The target is an archaeal winged helix-turn-helix transcriptional regulator.

Target sequence: MGKKMKQEEKVVEKEVRKVMVDEAILESIEKETPKMKVITLSEISDKYGIRVSTAKLILKRLEEKGLIKLVSSDRRLKIWTGTKAEAAAS

Starting minibinder sequence: PRFMLEAFLRQIFSEEEFRFLLPVIAENFDEMMEIMERYMNGEISEDEMMDRFAEVNINYLFQQ

Here is the predicted structure of the unmutated complex.
Amino acid sequence: MGKKMKQEEKVVEKEVRKVMVDEAILESIEKETPKMKVITLSEISDKYGIRVSTAKLILKRLEEKGLIKLVSSDRRLKIWTGTKAEAAAS
Amino acid sequence: PRFMLEAFLRQIFSEEEFRFLLPVIAENFDEMMEIMERYMNGEISEDEMMDRFAEVNINYLFQQ
Repeated sequence: MGKKMKQEEKVVEKEVRKVMVDEAILESIEKETPKMKVITLSEISDKYGIRVSTAKLILKRLEEKGLIKLVSSDRRLKIWTGTKAEAAAS
Repeated sequence: PRFMLEAFLRQIFSEEEFRFLLPVIAENFDEMMEIMERYMNGEISEDEMMDRFAEVNINYLFQQ
């Protein structure tokens, strides 16, 4: 009785990257990223358990708000730095 | 119409994610319906649909 449902259950569990975020998750990202020296999509996706495309949207908005700055867009890799981390490097 | 969108979303999102979506649906019904319709018509992929739903979610949160 090894069923397709068992495989789907494992696949779903394995792909438990959130597409949607609530205010609590967003607030955590908003508080933490300005203090980070190096910010990448994969790091944020891994740290908060969210889909890479969701992380991309969030970081774009944080950049627009001035909380992080894009410092490299080389070889299709985007790197941001937190504005608080940049300021601390006096 | 709204309950159709909600039934569709309950099938594809977790209970937790669906609860996050409830206020988003209330404020962005027309856009979310369009995304669902494009997916059902074969105009966009499942991944593209998910990206579009995430965009609506994020835009909503930053508007508040």

All structures and changes in binding reported here are computed predictions, not measurements.

## Candidate 1: position 21

Mutating binder leucine 21 to methionine gives essentially no change in predicted affinity. Both side chains reach from helix 2 to rest against target Met20, which suggests that a flexible hydrophobic residue of similar size can stand in for leucine. The starting design remains the parent.

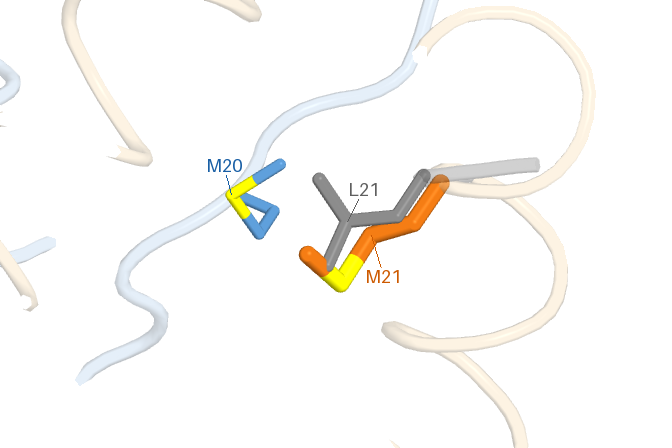
Leucine 21 to methionine beside target Met20, with the old side chain in gray, the new one in orange and the target in blue. Dashes in these pictures mark polar contacts in a single prediction; the text goes by what most predictions agree on, which may be fewer bonds.

## Candidate 2: position 20

Changing phenylalanine 20 to methionine is expected to make binding neither stronger nor weaker. The methionine, in helix 2, covers target Met20, Val21 and Asp22 as the ring does, so aromatic character appears dispensable. Elsewhere, binder Asp47 loses its backbone hydrogen bond to target Arg51 at no evident cost. The parent is kept.

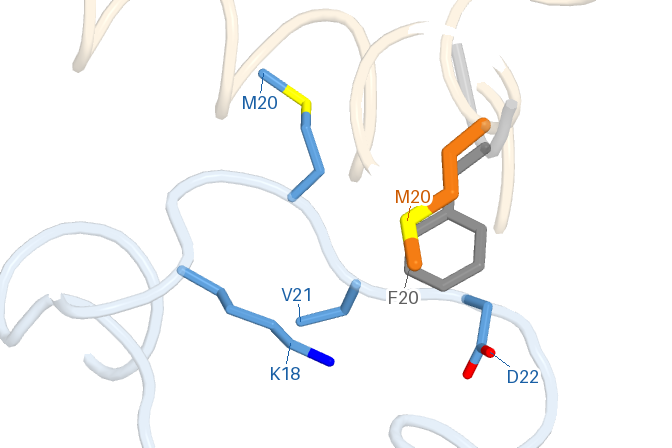
Phenylalanine 20 to methionine, with target Lys18, Met20, Val21 and Asp22.

## Candidate 3: position 20

The phenylalanine 20 to lysine candidate is predicted to bind less tightly than the parent. Lysine leaves target Met20 and Val21 and only grazes Asp22, forming no salt bridge. Binder Glu17 also loses both hydrogen bonds to the target backbone, and new packing by binder Ala54 and Ile58 does not compensate. The position probably needs an uncharged, hydrophobic side chain.

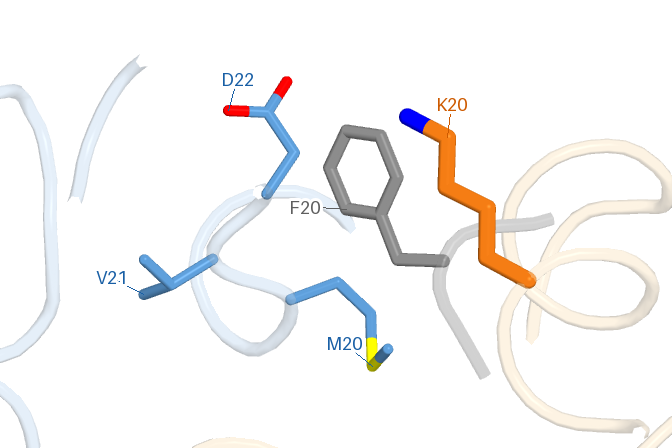
Phenylalanine 20 to lysine, with target Met20, Val21 and Asp22.

## Candidate 4: position 62

Mutating phenylalanine 62 to glutamate would be expected to compromise binding. In the parent, this helix 3 ring lies against target Leu26, Arg61, Leu62 and Lys65. Glutamate forms salt bridges with the two basic residues but loses both leucines. Charge pairing, which competes with water, apparently cannot repay the lost hydrophobic contact.

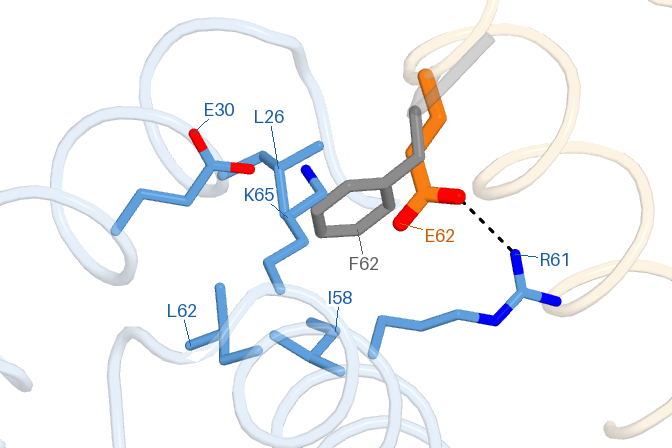
Phenylalanine 62 to glutamate, with target residues including Leu26, Arg61, Leu62 and Lys65.

## Candidate 5: position 17

Between the parent and the glutamate 17 to methionine candidate, the better predicted binder is the parent. Binder Glu17, in helix 2, contacts target Lys18 and Met20 and hydrogen bonds to the backbone of Val19 and Met20. Methionine retains only the packing against Met20. This target loop seems to need an acceptor for its backbone amides, a role that methionine fills poorly.

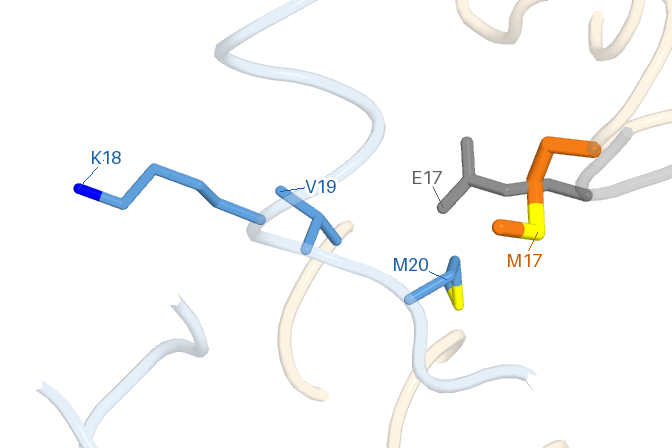
Glutamate 17 to methionine, with target Lys18, Val19 and Met20.

## Candidate 6: positions 54 and 58

With alanine 54 to leucine and isoleucine 58 to serine, the modelled interface is far worse than the parent's. In the parent's helix 3, Ala54 lightly touches target Val19, Met20, Thr54 and Leu57, while Ile58 meets target Leu57 and Ile58. The candidate cannot be placed reliably on the target, so its contacts are unknown. Crowding at 54 and lost hydrophobic surface at 58 are both plausible causes.

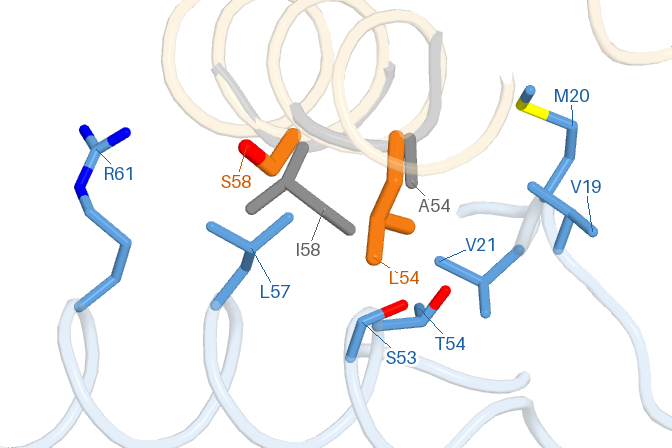
Alanine 54 to leucine and isoleucine 58 to serine, laid onto the parent's pose, with target residues including Val19, Met20, Thr54 and Leu57.

## Candidate 7: position 54

Mutating alanine 54 to valine gives a loss in predicted affinity. Valine presses against target Val19, Met20 and Thr54, which alanine only brushes. The added contact brings no benefit, possibly because space is tight or because a β-branched residue suits helix 3 less well. The starting design is still the parent.

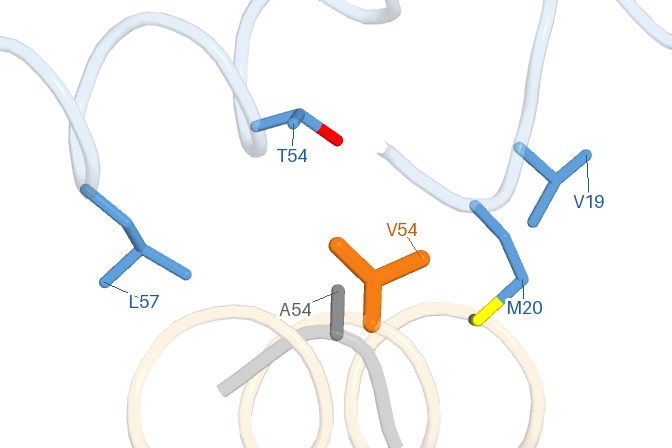
Alanine 54 to valine, with target Val19, Met20, Thr54 and Leu57.

## Candidate 8: positions 17 and 26

Together, glutamate 17 to aspartate and alanine 26 to proline are expected to make binding much stronger. Asp17 keeps the hydrogen bonds to the backbone of target Val19 and Met20 and adds packing against Val19. Binder Glu16 gains packing against target Lys18, while binder Asp47 loses its backbone hydrogen bond to target Arg51.

The shorter carboxylate side chain may seat helix 2 more snugly against the target loop. Binder position 26, in the same helix, has no stable target contact before or after, but proline could alter the helix's shape, so neither mutation can be credited alone. Both are carried forward in the new parent.

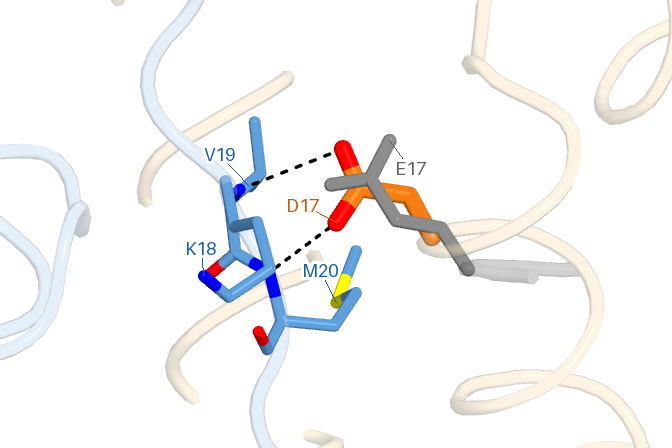
Glutamate 17 to aspartate, with target Lys18, Val19 and Met20.

## Candidate 9: positions 16 and 50

The candidate combining glutamate 16 to arginine and methionine 50 to tryptophan is predicted to bind far less tightly than the new parent. In helix 2, Arg16 trades target Lys18 for a salt bridge with Asp22 and a hydrogen bond to the Met20 backbone. In helix 3, Trp50 lies against target Lys18 and Met20 instead of Val19 and Arg51. Binder Phe13 loses its packing against target Val19, and binder Asp17 its hydrogen bond there. The new contacts seem to displace more useful ones, though either mutation could be responsible.

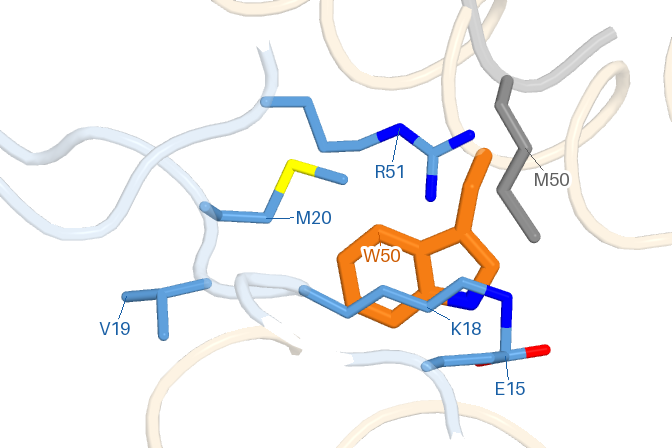
Methionine 50 to tryptophan, with target Glu15, Lys18, Val19, Met20 and Arg51.

## Candidate 10: position 12

Changing isoleucine 12 to tyrosine would be expected to improve binding. Neither side chain at this helix 1 position makes lasting contact with the target, so the contacts do not explain the gain. An indirect effect on the binder's fold is possible. Tyr12 joins Asp17 and Pro26 in the parent.

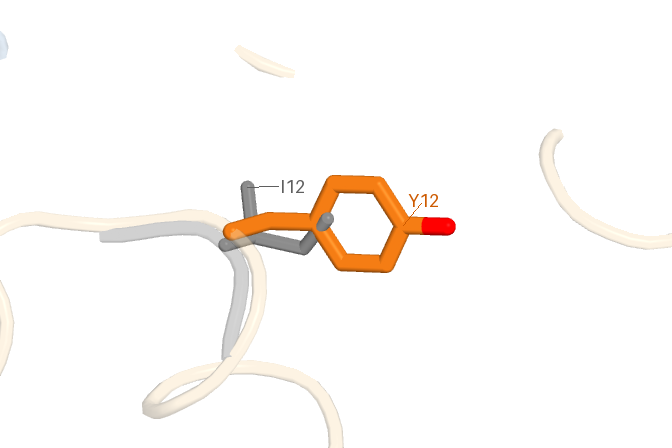
Isoleucine 12 to tyrosine, with the old binder laid onto the new pose and no target residue near enough to draw.

## Candidate 11: position 13

Of the parent and the phenylalanine 13 to tyrosine candidate, the parent is by far the better predicted binder. Either ring in this binder loop contacts target Val19 and Met20. With tyrosine, however, binder Asp17 loses its packing and hydrogen bond with target Val19, and binder Glu16 no longer rests on target Lys18. The added hydroxyl may disturb the fit of these neighbors.

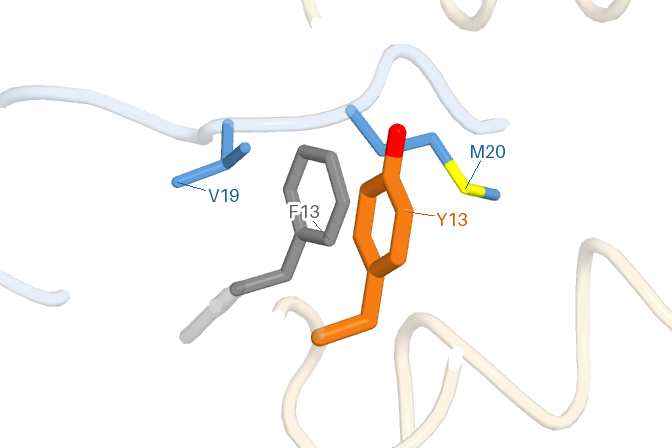
Phenylalanine 13 to tyrosine, with target Val19 and Met20.

## Candidate 12: positions 16 and 61

With glutamate 16 to arginine and leucine 61 to arginine, the computed interface is much poorer than the parent's. Arg16 leaves target Lys18 and finds no stable partner. Arg61, in helix 3, keeps target Leu26 but exchanges Val21 and Asp22 for Glu23, without a salt bridge. Repulsion from the target lysine and weaker hydrophobic packing could each contribute, and their effects cannot be separated here.

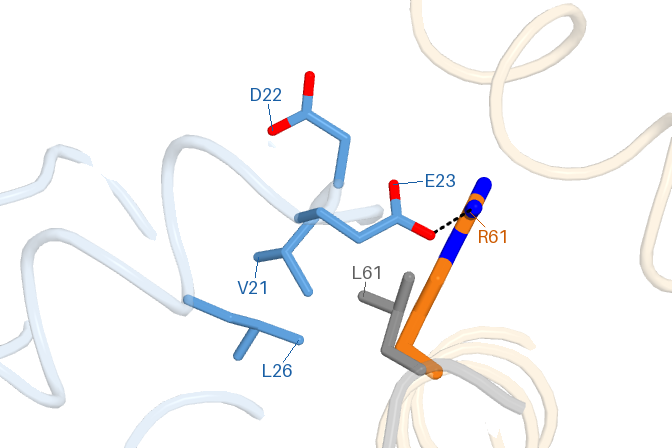
Leucine 61 to arginine, with target Val21, Asp22, Glu23 and Leu26.

## Candidate 13: positions 50 and 53

Pairing methionine 50 to isoleucine with phenylalanine 53 to tyrosine leaves predicted affinity about unchanged. Ile50 preserves the contacts with target Val19 and Arg51, and either ring at 53 only skims target Met20. Both helix 3 positions appear to accept conservative changes, although opposing effects could cancel. Neither mutation is carried forward.

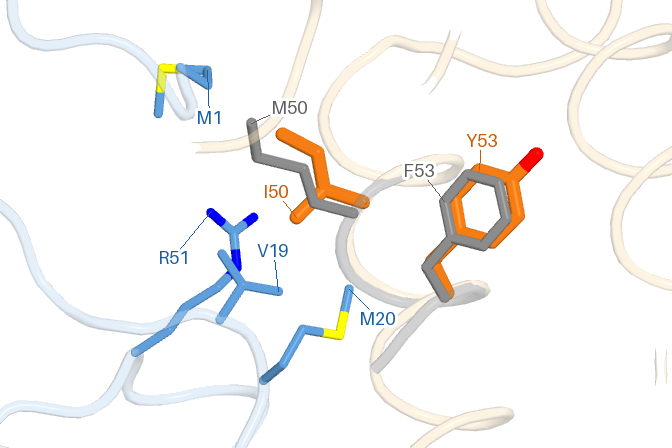
Methionine 50 to isoleucine and phenylalanine 53 to tyrosine, with target Met1, Val19, Met20 and Arg51.

## Candidate 14: position 21

Mutating leucine 21 to tyrosine is expected to make binding much weaker. Tyrosine still meets target Met20, but binder Asp17 loses its packing and hydrogen bond with target Val19, and binder Glu16 its packing against target Lys18. New helix 3 contacts with target Thr54 and Leu57 do not offset this. Since methionine is tolerated here, the bulkier, more rigid ring probably unsettles helix 2 along the target loop.

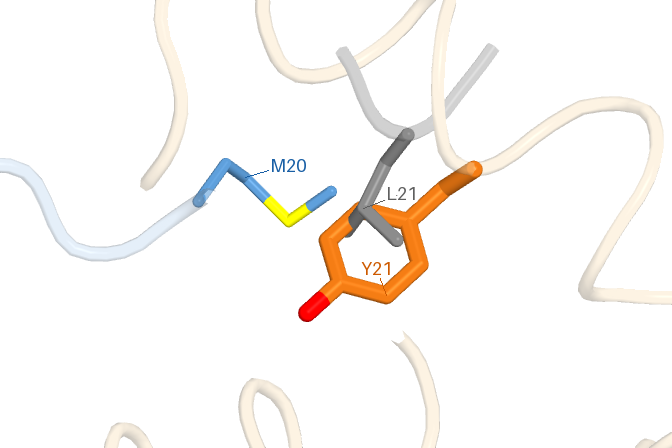
Leucine 21 to tyrosine, with target Met20.

## Candidate 15: position 61

The leucine 61 to asparagine candidate is predicted to bind far less tightly than the parent. Leucine spans target Val21, Asp22 and Leu26, whereas asparagine reaches only Leu26. No other contacts change, which suggests that the cost comes from placing a polar amide where the target offers hydrophobic surface.

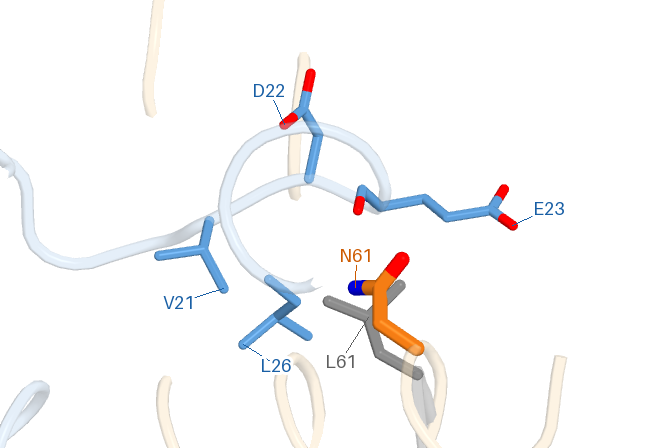
Leucine 61 to asparagine, with target Val21, Asp22, Glu23 and Leu26.

## Candidate 16: position 47

Changing aspartate 47 to alanine would be expected to compromise binding severely. The salt bridge from helix 3 to target Arg51 disappears, leaving only a glancing contact, and binder Met50 also stops packing against that arginine. The carboxylate likely both pairs with the charge and holds the long side chain in place for packing.

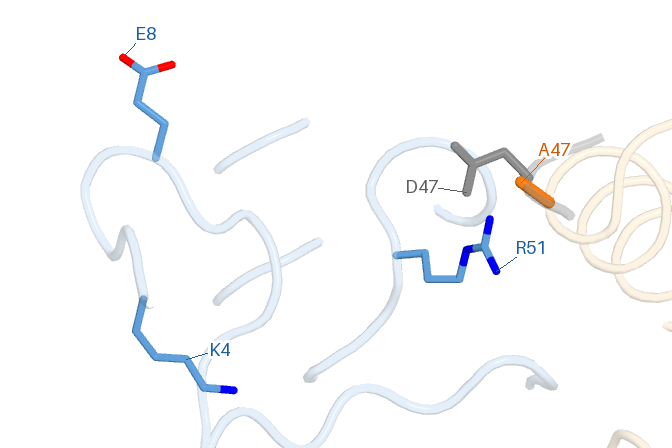
Aspartate 47 to alanine, with target Lys4, Glu8 and Arg51.

## Candidate 17: position 61

Between the parent and the leucine 61 to phenylalanine candidate, the predictions strongly favor the parent. The ring keeps target Asp22 and Leu26 and reaches Glu23, but loses Val21, as arginine and asparagine also do. Hydrophobicity alone therefore seems insufficient, and leucine's branched shape may be what fits against target Val21.

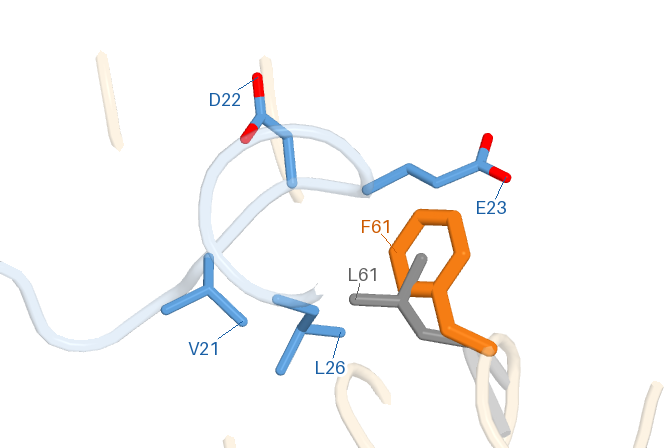
Leucine 61 to phenylalanine, with target Val21, Asp22, Glu23 and Leu26.

## Final design and target preferences

The best design is candidate 10, which carries isoleucine 12 to tyrosine, glutamate 17 to aspartate and alanine 26 to proline. It is predicted to bind far better than the starting design, and its interface is modelled with confidence.

Final sequence: PRFMLEAFLRQYFSEEDFRFLLPVIPENFDEMMEIMERYMNGEISEDEMMDRFAEVNINYLFQQ

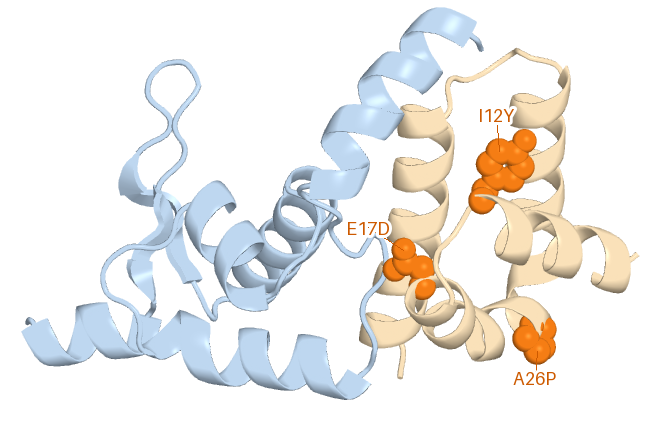
The final complex, with the target in pale blue, the binder in pale orange and the side chains that differ from the start as orange spheres.

Along the target loop from Lys18 to Asp22, the predictions favor backbone hydrogen bonding surrounded by closely fitted hydrophobic residues. On the binder, this means a carboxylate at 17, phenylalanine at 13, phenylalanine or methionine at 20, and leucine or methionine at 21. The best combination has Asp17 with Pro26 and Tyr12, although the latter two make no stable target contact.

In binder helix 3, the predictions favor aspartate at 47 to pair with target Arg51, a small alanine at 54, leucine at 61 against target Val21, and phenylalanine at 62 over target Leu26 and Leu62. Binder Met50 and Ile58 add hydrophobic packing but are changed only alongside other mutations. Binder Asp51, Asn57 and Asn59 supply polar contacts whose importance is untested.

The changes to avoid are charged or polar replacements at binder positions 20, 61 and 62, removal of the carboxylate at 17 or 47, and added bulk at 13, 21, 54 or 61. Arginine at 16 is suspect, though never tested alone. In these predictions, a new salt bridge or extra packing does not make up for a disturbed hold on the target loop.